User: How does an antibody grip a site where small greasy side chains and strand backbone lie among charged and polar groups? The target is a lipoyl-binding domain-containing protein from Actinomycetes.

Target: MGDVVPVKMPKLTMAATEATFLEWLVEDGAAVAEGEPIYTVATDKVENEVESPATGTLRHGDAEPETDYPVGTQLGMIETR

Starting Fv: VH: QVQLQESGPGLVKPSETLSLTCTVSGFSISGLERHWVRQAPGKGLEWLGVILSPELITYNTPFTSRLTISVDTSKNQFSLKLSSVTAADTAVYYCARLGNTEDEHWGQGTLVTVSS VL: EIVLTQSPDFQSVTPKEKVTITCRASQSVRSWLHWYQQKPDQSPKLLIKHATTLESGIPSRFSGSGSGTDFTLTINSLEAEDAATYYCQQDELTPWTFGQGTKLEIK

Co-folded model of the target and the binder:
């Protein structure tokens, strides 16, 4: 059983406490490489692609599109084996 | 405001199954992680597992054979079952949810005692 | 699994003094290190998230610093109500792990 790496809502600015989850860019269960864009988030005016923290299999949590989540919220995971 | 509350029997006999339910209240239930944590009397905090969706659960390694975490989205609840309990499983059990606005949320905790 | 080691395990302190608690991770957690306060018979209460961010409603006498493997919680001018057990916790990798705790008591 390999490590599981959490996929988290990133800290986009020093003042930000949350951001909006927009959509997954990679399907649940698909292989991803470290550094590959896997989902998008937004602040007031800017959308950001967030990259995979590890190489492995992406698993989606049950995040709702266009919903605000606090920084650090685990949105999914990467199964590394 | 999101609120979590644990419920279930406070006394469980050795070798039986400990069963707890966490009821979440609040209209913004779109949180992505639902955790169980426990604390034996006088001891530190021990993470048990997280459920991210009905199909996506991660358990702490010592518990993989005995622990089941599940969610019932229609009732806004998630649950814990721990089989084959011993005195070592006596603890305060917390449900916890990260991801709401300004504070993460923990239930008040419920003591479960494993005793004959 | 990432092991978090706190220091000290216990400290008896005088009000108004500065208190420093350290947490060392067995491997980098980047900044995914959080600090909790727990008083007897209560749930843990988040103080500092993401190494340095003060949680809303927490007094400014609390601060966090560090990244990677070495982290510090500081209480500037301790108050009597700060008597509690303090835990660091990481969620860089599953499983979540907690430090063993640091108990602060008032002299």
């Amino acid at each position: 059983m390999g490590d599981v790496v959490p996929v988290k809502m990133p800290k986009l600015t020093m003042a930000a406490t949350e951001a909006t989850f927009l959509e997954w860019l990679v399907e649940d269960g698909a292989a991803v490489a470290e550094g590959e864009p896997i989902y998008t988030v937004a602040t007031d005016k800017v959308e950001n692609e967030v990259e995979s923290p590890a190489t492995g299999t992406l698993r989606h949590g049950d995040a709702e599109p266009e919903t605000d989540y606090p920084v650090g919220t685990q949105l999914g995971m990467i199964e590394t084996r | 405001q999101v609120q979590l509350q644990e419920s279930g029997p406070g006394l469980v006999k050795p070798s039986e199954t400990l069963s707890l339910t966490c009821t979440v209240s609040g209209f913004s239930i779109s949180g992505l992680e639902r955790h169980w944590v426990r604390q034996a009397p006088g001891k530190g905090l021990e993470w048990l597992g997280v459920i991210l969706s009905p199909e996506l659960i991660t358990y702490n390694t010592p518990f993989t054979s005995r622990l089941t975490i599940s969610v019932d989205t229609s009732k806004n609840q998630f649950s814990l079952k721990l089989s084959s309990v011993t005195a070592a499983d006596t603890a305060v059990y917390y449900c916890a949810r990260l991801g709401n606005t300004e504070d993460e949320h923990w239930g008040q905790g419920t003591l479960v005692t494993v005793s004959s | 699994e990432i092991v978090l080691t706190q220091s000290p395990d216990f400290q008896s302190v005088t009000p108004k003094e500065k208190v420093t608690i350290t947490c060392r991770a067995s491997q980098s957690v980047r900044s995914w290190l959080h600090w909790y306060q727990q008083k007897p018979d209560q749930s843990p209460k988040l103080l500092i998230k993401h190494a340095t961010t003060l949680e809303s409603g927490i007094p400014s006498r609390f601060s966090g610093s560090g990244s990677g493997t070495d982290f510090t919680l500081t209480i500037n001018s301790l108050e009597a109500e700060d008597a509690a057990t303090y835990y660091c916790q990481q969620d860089e990798l599953t499983p979540w792990t907690f430090g063993q705790g640091t108990k602060l008591e008032i002299k």

Reply: It has to cover the nonpolar patches without leaving buried polar groups unpartnered. All the structures and outcomes discussed here are computed, and none is measured. Numbering runs sequentially along each chain, without an antibody scheme. Each trial is compared with the reference, meaning the best design so far.

User: The first change is VH N100I, in CDR-H3. The asparagine only grazes target P70. What does isoleucine do?

Reply: It is predicted to be neutral. Isoleucine rests against target G72, while VH S30 loses contact with target E64, so gain and loss may cancel. The start remains the reference.

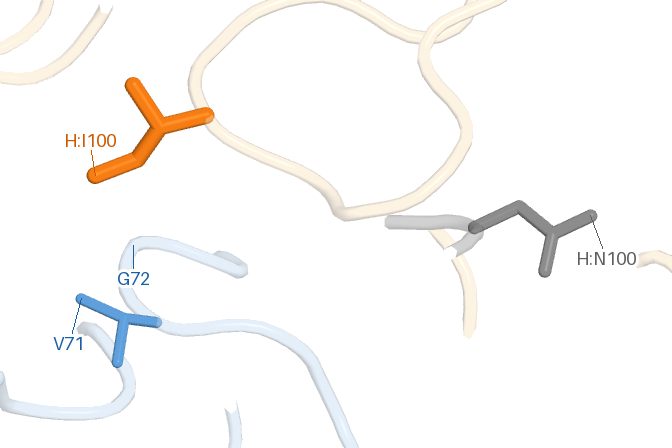
VH N100I near target V71 and G72, with the old binder laid onto the new pose, the old side chain gray, the new one orange and target residues blue. Throughout, dashed lines are the polar contacts of just the one model drawn; the discussion ignores those that don't recur across predictions.

User: VH E33, in CDR-H1, lies against target Q74 and hydrogen-bonds to its backbone. What about E33L?

Reply: That is predicted to be deleterious, so glutamate stays. The leucine cannot be placed reliably, but its side chain has no way to accept a hydrogen bond, which is a plausible cause.

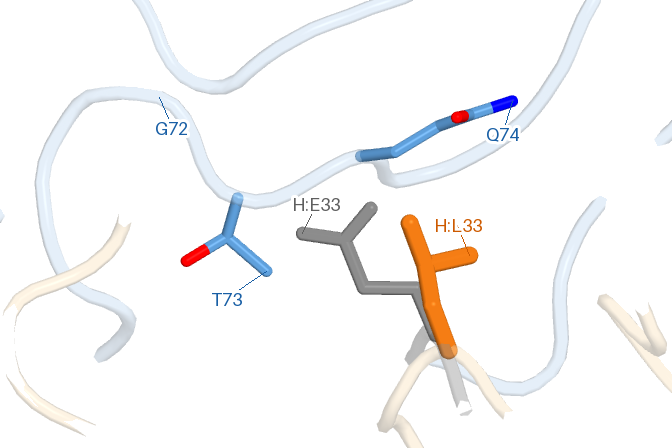
VH E33L with target G72, T73 and Q74.

User: Nearby, VH S30 touches target E64 and makes a backbone hydrogen bond to target Y69. How does S30N fare?

Reply: The predicted effect is neutral, and serine is kept. Asparagine trades those contacts for a hydrogen bond to target E64, while VL H50 parts from target K11. The exchange appears roughly even.

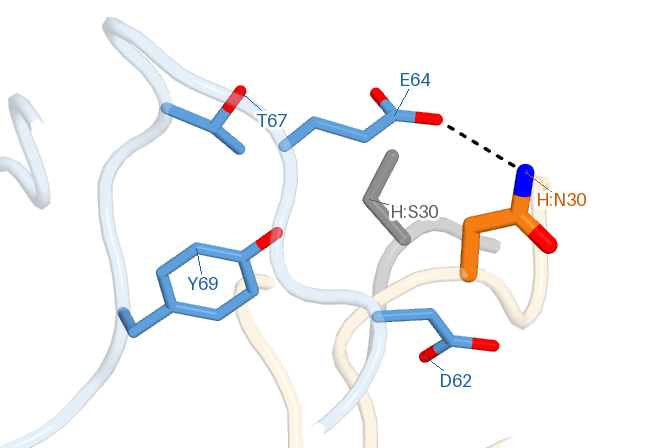
VH S30N with target D62, E64, T67 and Y69.

User: In CDR-L3, VL T94 just brushes target V4 and P6. What happens with T94Y?

Reply: This change is predicted to be beneficial and enters the reference. Tyrosine lies against target V4, P6 and M77, hydrogen-bonds to target Q74 and pairs its backbone with that of V4. VH S53 and T58 also gain contacts with target G61 and M77, respectively. The ring probably covers a nonpolar patch that threonine hardly reaches, while offering a hydroxyl to the neighboring amide.

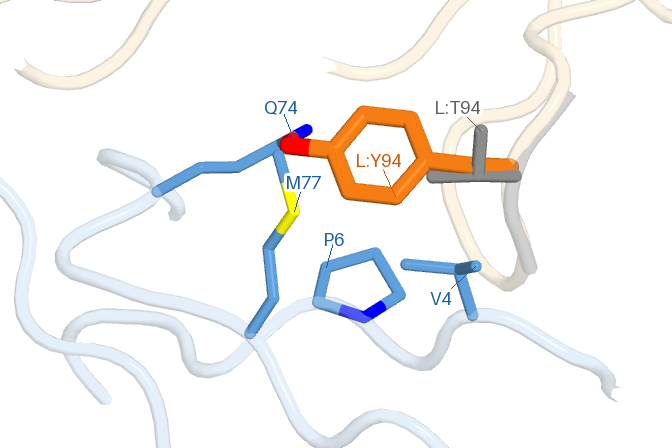
VL T94Y with target V4, P6, Q74 and M77.

User: VL D91 has a salt bridge to target K8 at the start, but only its backbone hydrogen bond to K8 persists in this reference. What about D91R?

Reply: Arginine is predicted to be strongly deleterious and is dropped. Its placement is uncertain, though a long, positive side chain beside the target lysine could bring both crowding and repulsion.

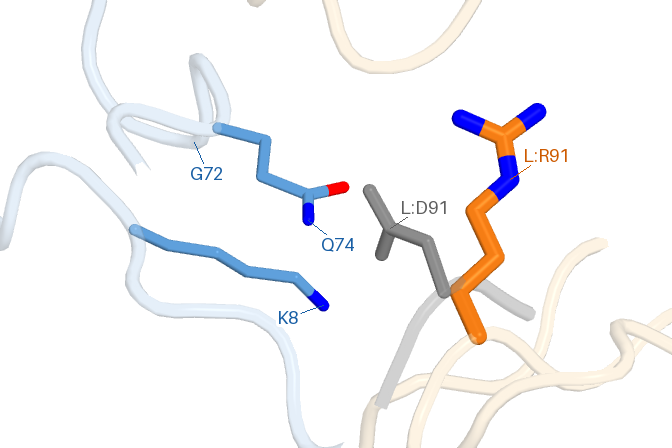
VL D91R with target K8, G72 and Q74.

User: VH L56, in CDR-H2, sits against target R59 and M77. What does L56Q do?

Reply: A large deleterious effect is predicted, so leucine stays. No dependable geometry emerges for glutamine. Methionine and the hydrocarbon stretch of arginine likely suit a greasy neighbor better than an amide that must shed water.

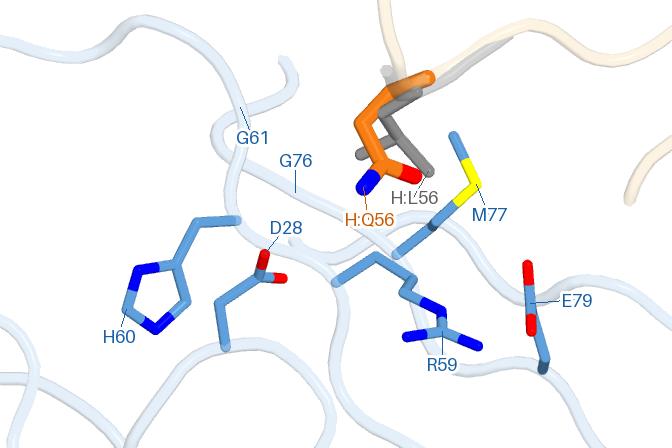
VH L56Q amid target residues including R59, H60, G76 and M77.

User: Back in CDR-L3, VL L93 rests on target V5. And L93F?

Reply: It is predicted to be deleterious and is not kept. Phenylalanine loses target V5 and only skims target P6. Both side chains are nonpolar, so shape seems to matter, with branched leucine fitting better than a flat ring.

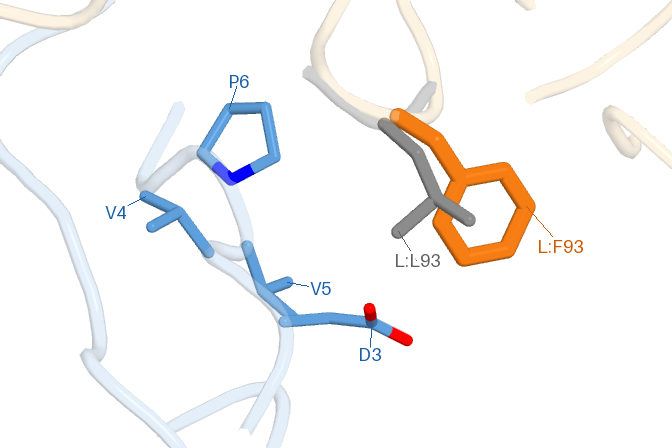
VL L93F with target D3, V4, V5 and P6.

User: VH G99, in CDR-H3, has no consistent contact with the target. What comes of G99V?

Reply: The prediction is neutral, leaving the reference as it is. Valine makes a glancing contact with target T73, probably too little to matter.

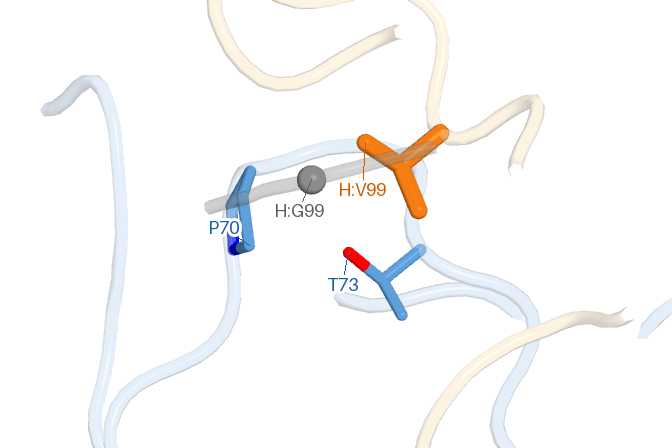
VH G99V near target P70 and T73, with the old binder laid onto the new pose.

User: VL E92 only lightly touches target P6 and K8. How about E92T?

Reply: Threonine is predicted to be deleterious, so glutamate remains. It grazes target V5, P6 and K8, and VL D91 gains contact with K8. These contacts do not explain the result, although losing a negative charge near the lysine might.

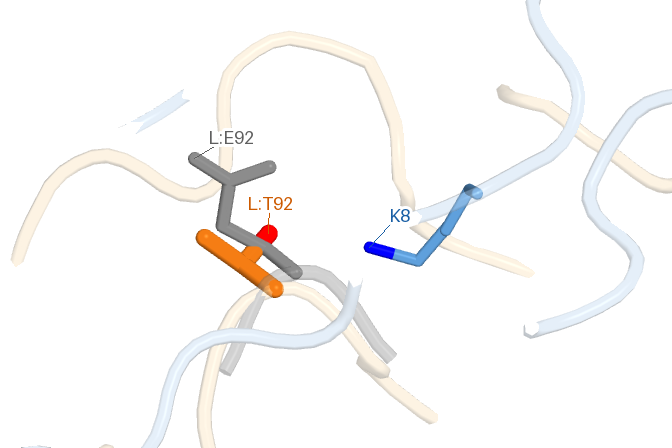
VL E92T with target K8.

User: VH L52, in CDR-H2, pairs its backbone with that of target D62 and nestles against target Q74, G76 and M77. What does L52F bring?

Reply: This trial is predicted to be deleterious, and leucine is retained. Phenylalanine keeps target Q74 and M77 but loses G76 and the backbone bond. VH L32 also leaves target Y69, and VH S53 leaves target G61 and D62. New contacts elsewhere, with target V4, P70 and K8, apparently do not compensate. The bulkier ring may push the loop off its seat.

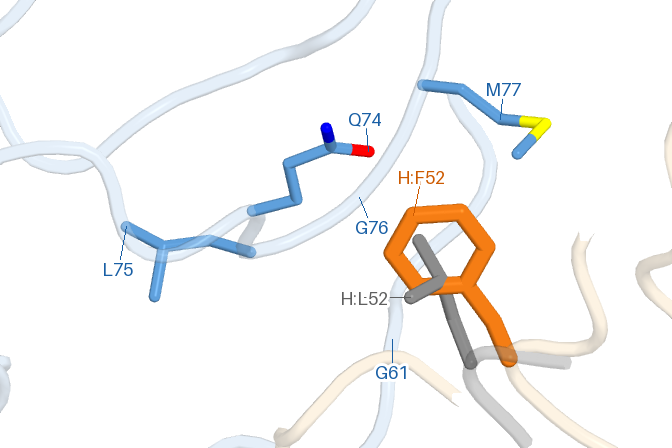
VH L52F with target G61, Q74, L75, G76 and M77.

User: VH R34, in CDR-H1, forms a salt bridge with target D62. What follows from R34N?

Reply: The change is predicted to be deleterious and is set aside. Asparagine finds no lasting target contact. The backbone bonds from VH G31 and L52 to target D62 disappear too, as does the contact of VH S53 with target G61. Arginine thus seems to hold the aspartate where other partners can reach it.

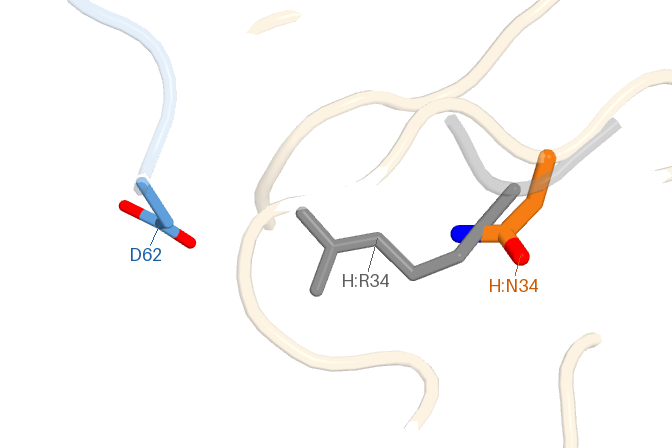
VH R34N with target D62.

User: Returning to VL E92 and its faint contacts with target P6 and K8, what about E92D?

Reply: Aspartate is predicted to be neutral, and the reference keeps glutamate. The same faint contacts persist. Set beside the threonine result, this suggests that negative charge matters more here than length.

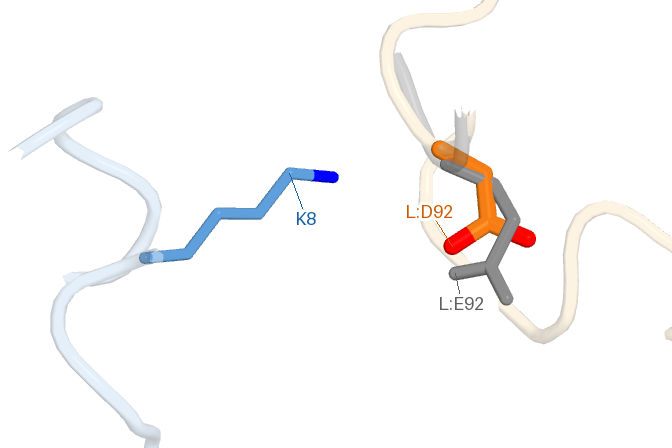
VL E92D with target K8.

User: VL D91 still makes its backbone hydrogen bond to target K8. How does D91S compare?

Reply: It is predicted to be beneficial and joins VL T94Y in the reference. Serine keeps that bond, while target Q74 gains hydrogen bonds from VH E33 and the VH L98 backbone. A small, uncharged residue may let the groups around Q74 settle better than either aspartate or arginine does.

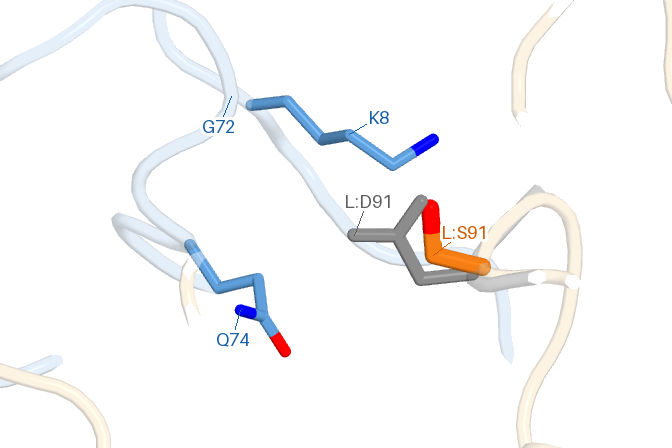
VL D91S with target K8, G72 and Q74.

User: VL Y94 covers target V4, P6 and M77, with hydrogen bonds to target Q74 and the V4 backbone. What does Y94W do?

Reply: Tryptophan is predicted to be strongly deleterious, so tyrosine stays. The new residue keeps the backbone pairing and touches target V4, P6 and Q74, but loses M77 and the hydrogen bond to Q74. Also lost are hydrogen bonds from VH S30 to target E64 and VH E33 to target Q74, and the VH T58 contact with target M77. Tyrosine's shape and hydroxyl probably count for more than bulk alone.

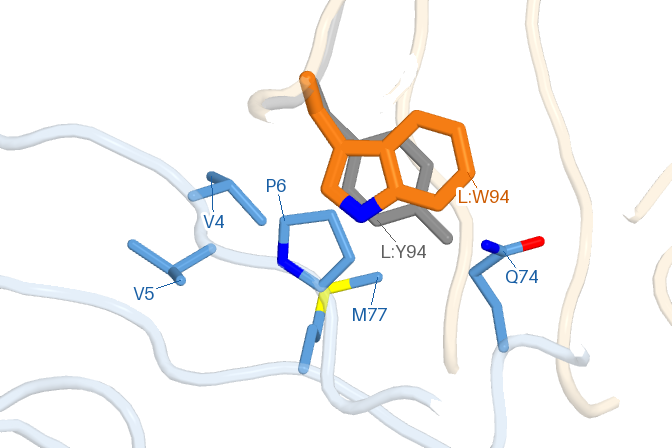
VL Y94W with target V4, V5, P6, Q74 and M77.

User: VL W96, also in CDR-L3, leans on target Q74. What about W96F?

Reply: The predicted effect is strongly beneficial, and this becomes the reference. Phenylalanine still meets target Q74, and VL Y94 now presses against that residue too, although VH E33 loses a hydrogen bond to it. The smaller ring may allow a closer fit, but these modest shifts do not explain the size of the gain.

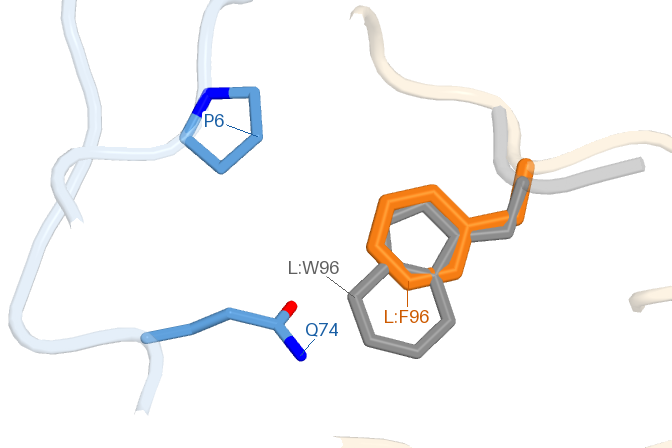
VL W96F with target P6 and Q74.

User: VL S91 bonds through its backbone to target K8. What happens with S91P?

Reply: Proline is predicted to be neutral, so serine is kept. The hydrogen bond goes, leaving only light contact with target P6 and K8. Being compact and uncharged may matter more here than that bond.

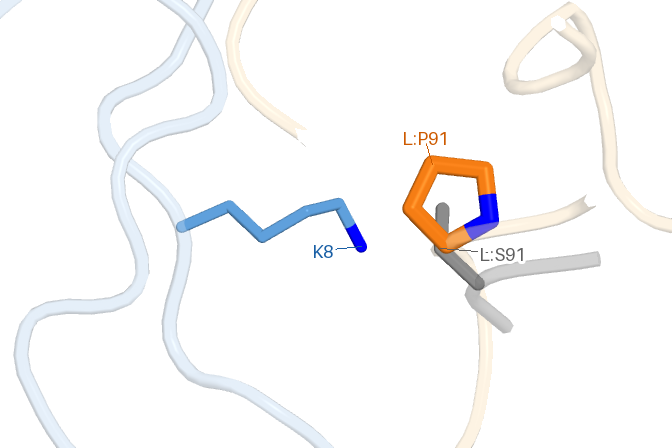
VL S91P with target K8.

User: Which design comes out best overall?

Reply: The one carrying VL D91S/T94Y/W96F, with VH unchanged. Together these changes are predicted to be strongly beneficial relative to the start, and the interface is modelled with confidence.

Final Fv: VH: QVQLQESGPGLVKPSETLSLTCTVSGFSISGLERHWVRQAPGKGLEWLGVILSPELITYNTPFTSRLTISVDTSKNQFSLKLSSVTAADTAVYYCARLGNTEDEHWGQGTLVTVSS VL: EIVLTQSPDFQSVTPKEKVTITCRASQSVRSWLHWYQQKPDQSPKLLIKHATTLESGIPSRFSGSGSGTDFTLTINSLEAEDAATYYCQQSELYPFTFGQGTKLEIK

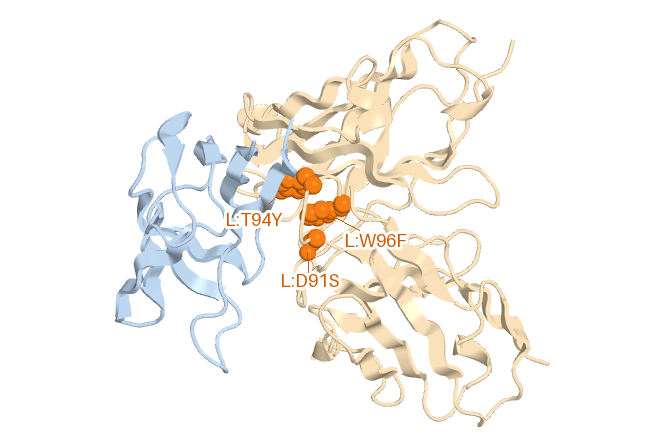
The whole final complex, with the target pale blue, the binder pale orange and the side chains that differ from the start as orange spheres.

User: So what does this target want from a binder?

Reply: The predictions favor enclosing target Q74 with both rings and polar partners: tyrosine at VL 94, which also covers target V4, P6 and M77, phenylalanine at VL 96 and glutamate at VH 33. They favor arginine at VH 34 for target D62, leucines at VH 52 and 56 around target M77, and leucine at VL 93 against target V5. Near target K8, they prefer a compact, uncharged residue at VL 91 and an acidic one at VL 92.

They argue against phenylalanine at VH 52 or VL 93, tryptophan at VL 94 or 96, arginine at VL 91, glutamine at VH 56, and stripping the charged groups from VH 33 or 34. The changes tried at VH 30, 99 and 100 make little predicted difference.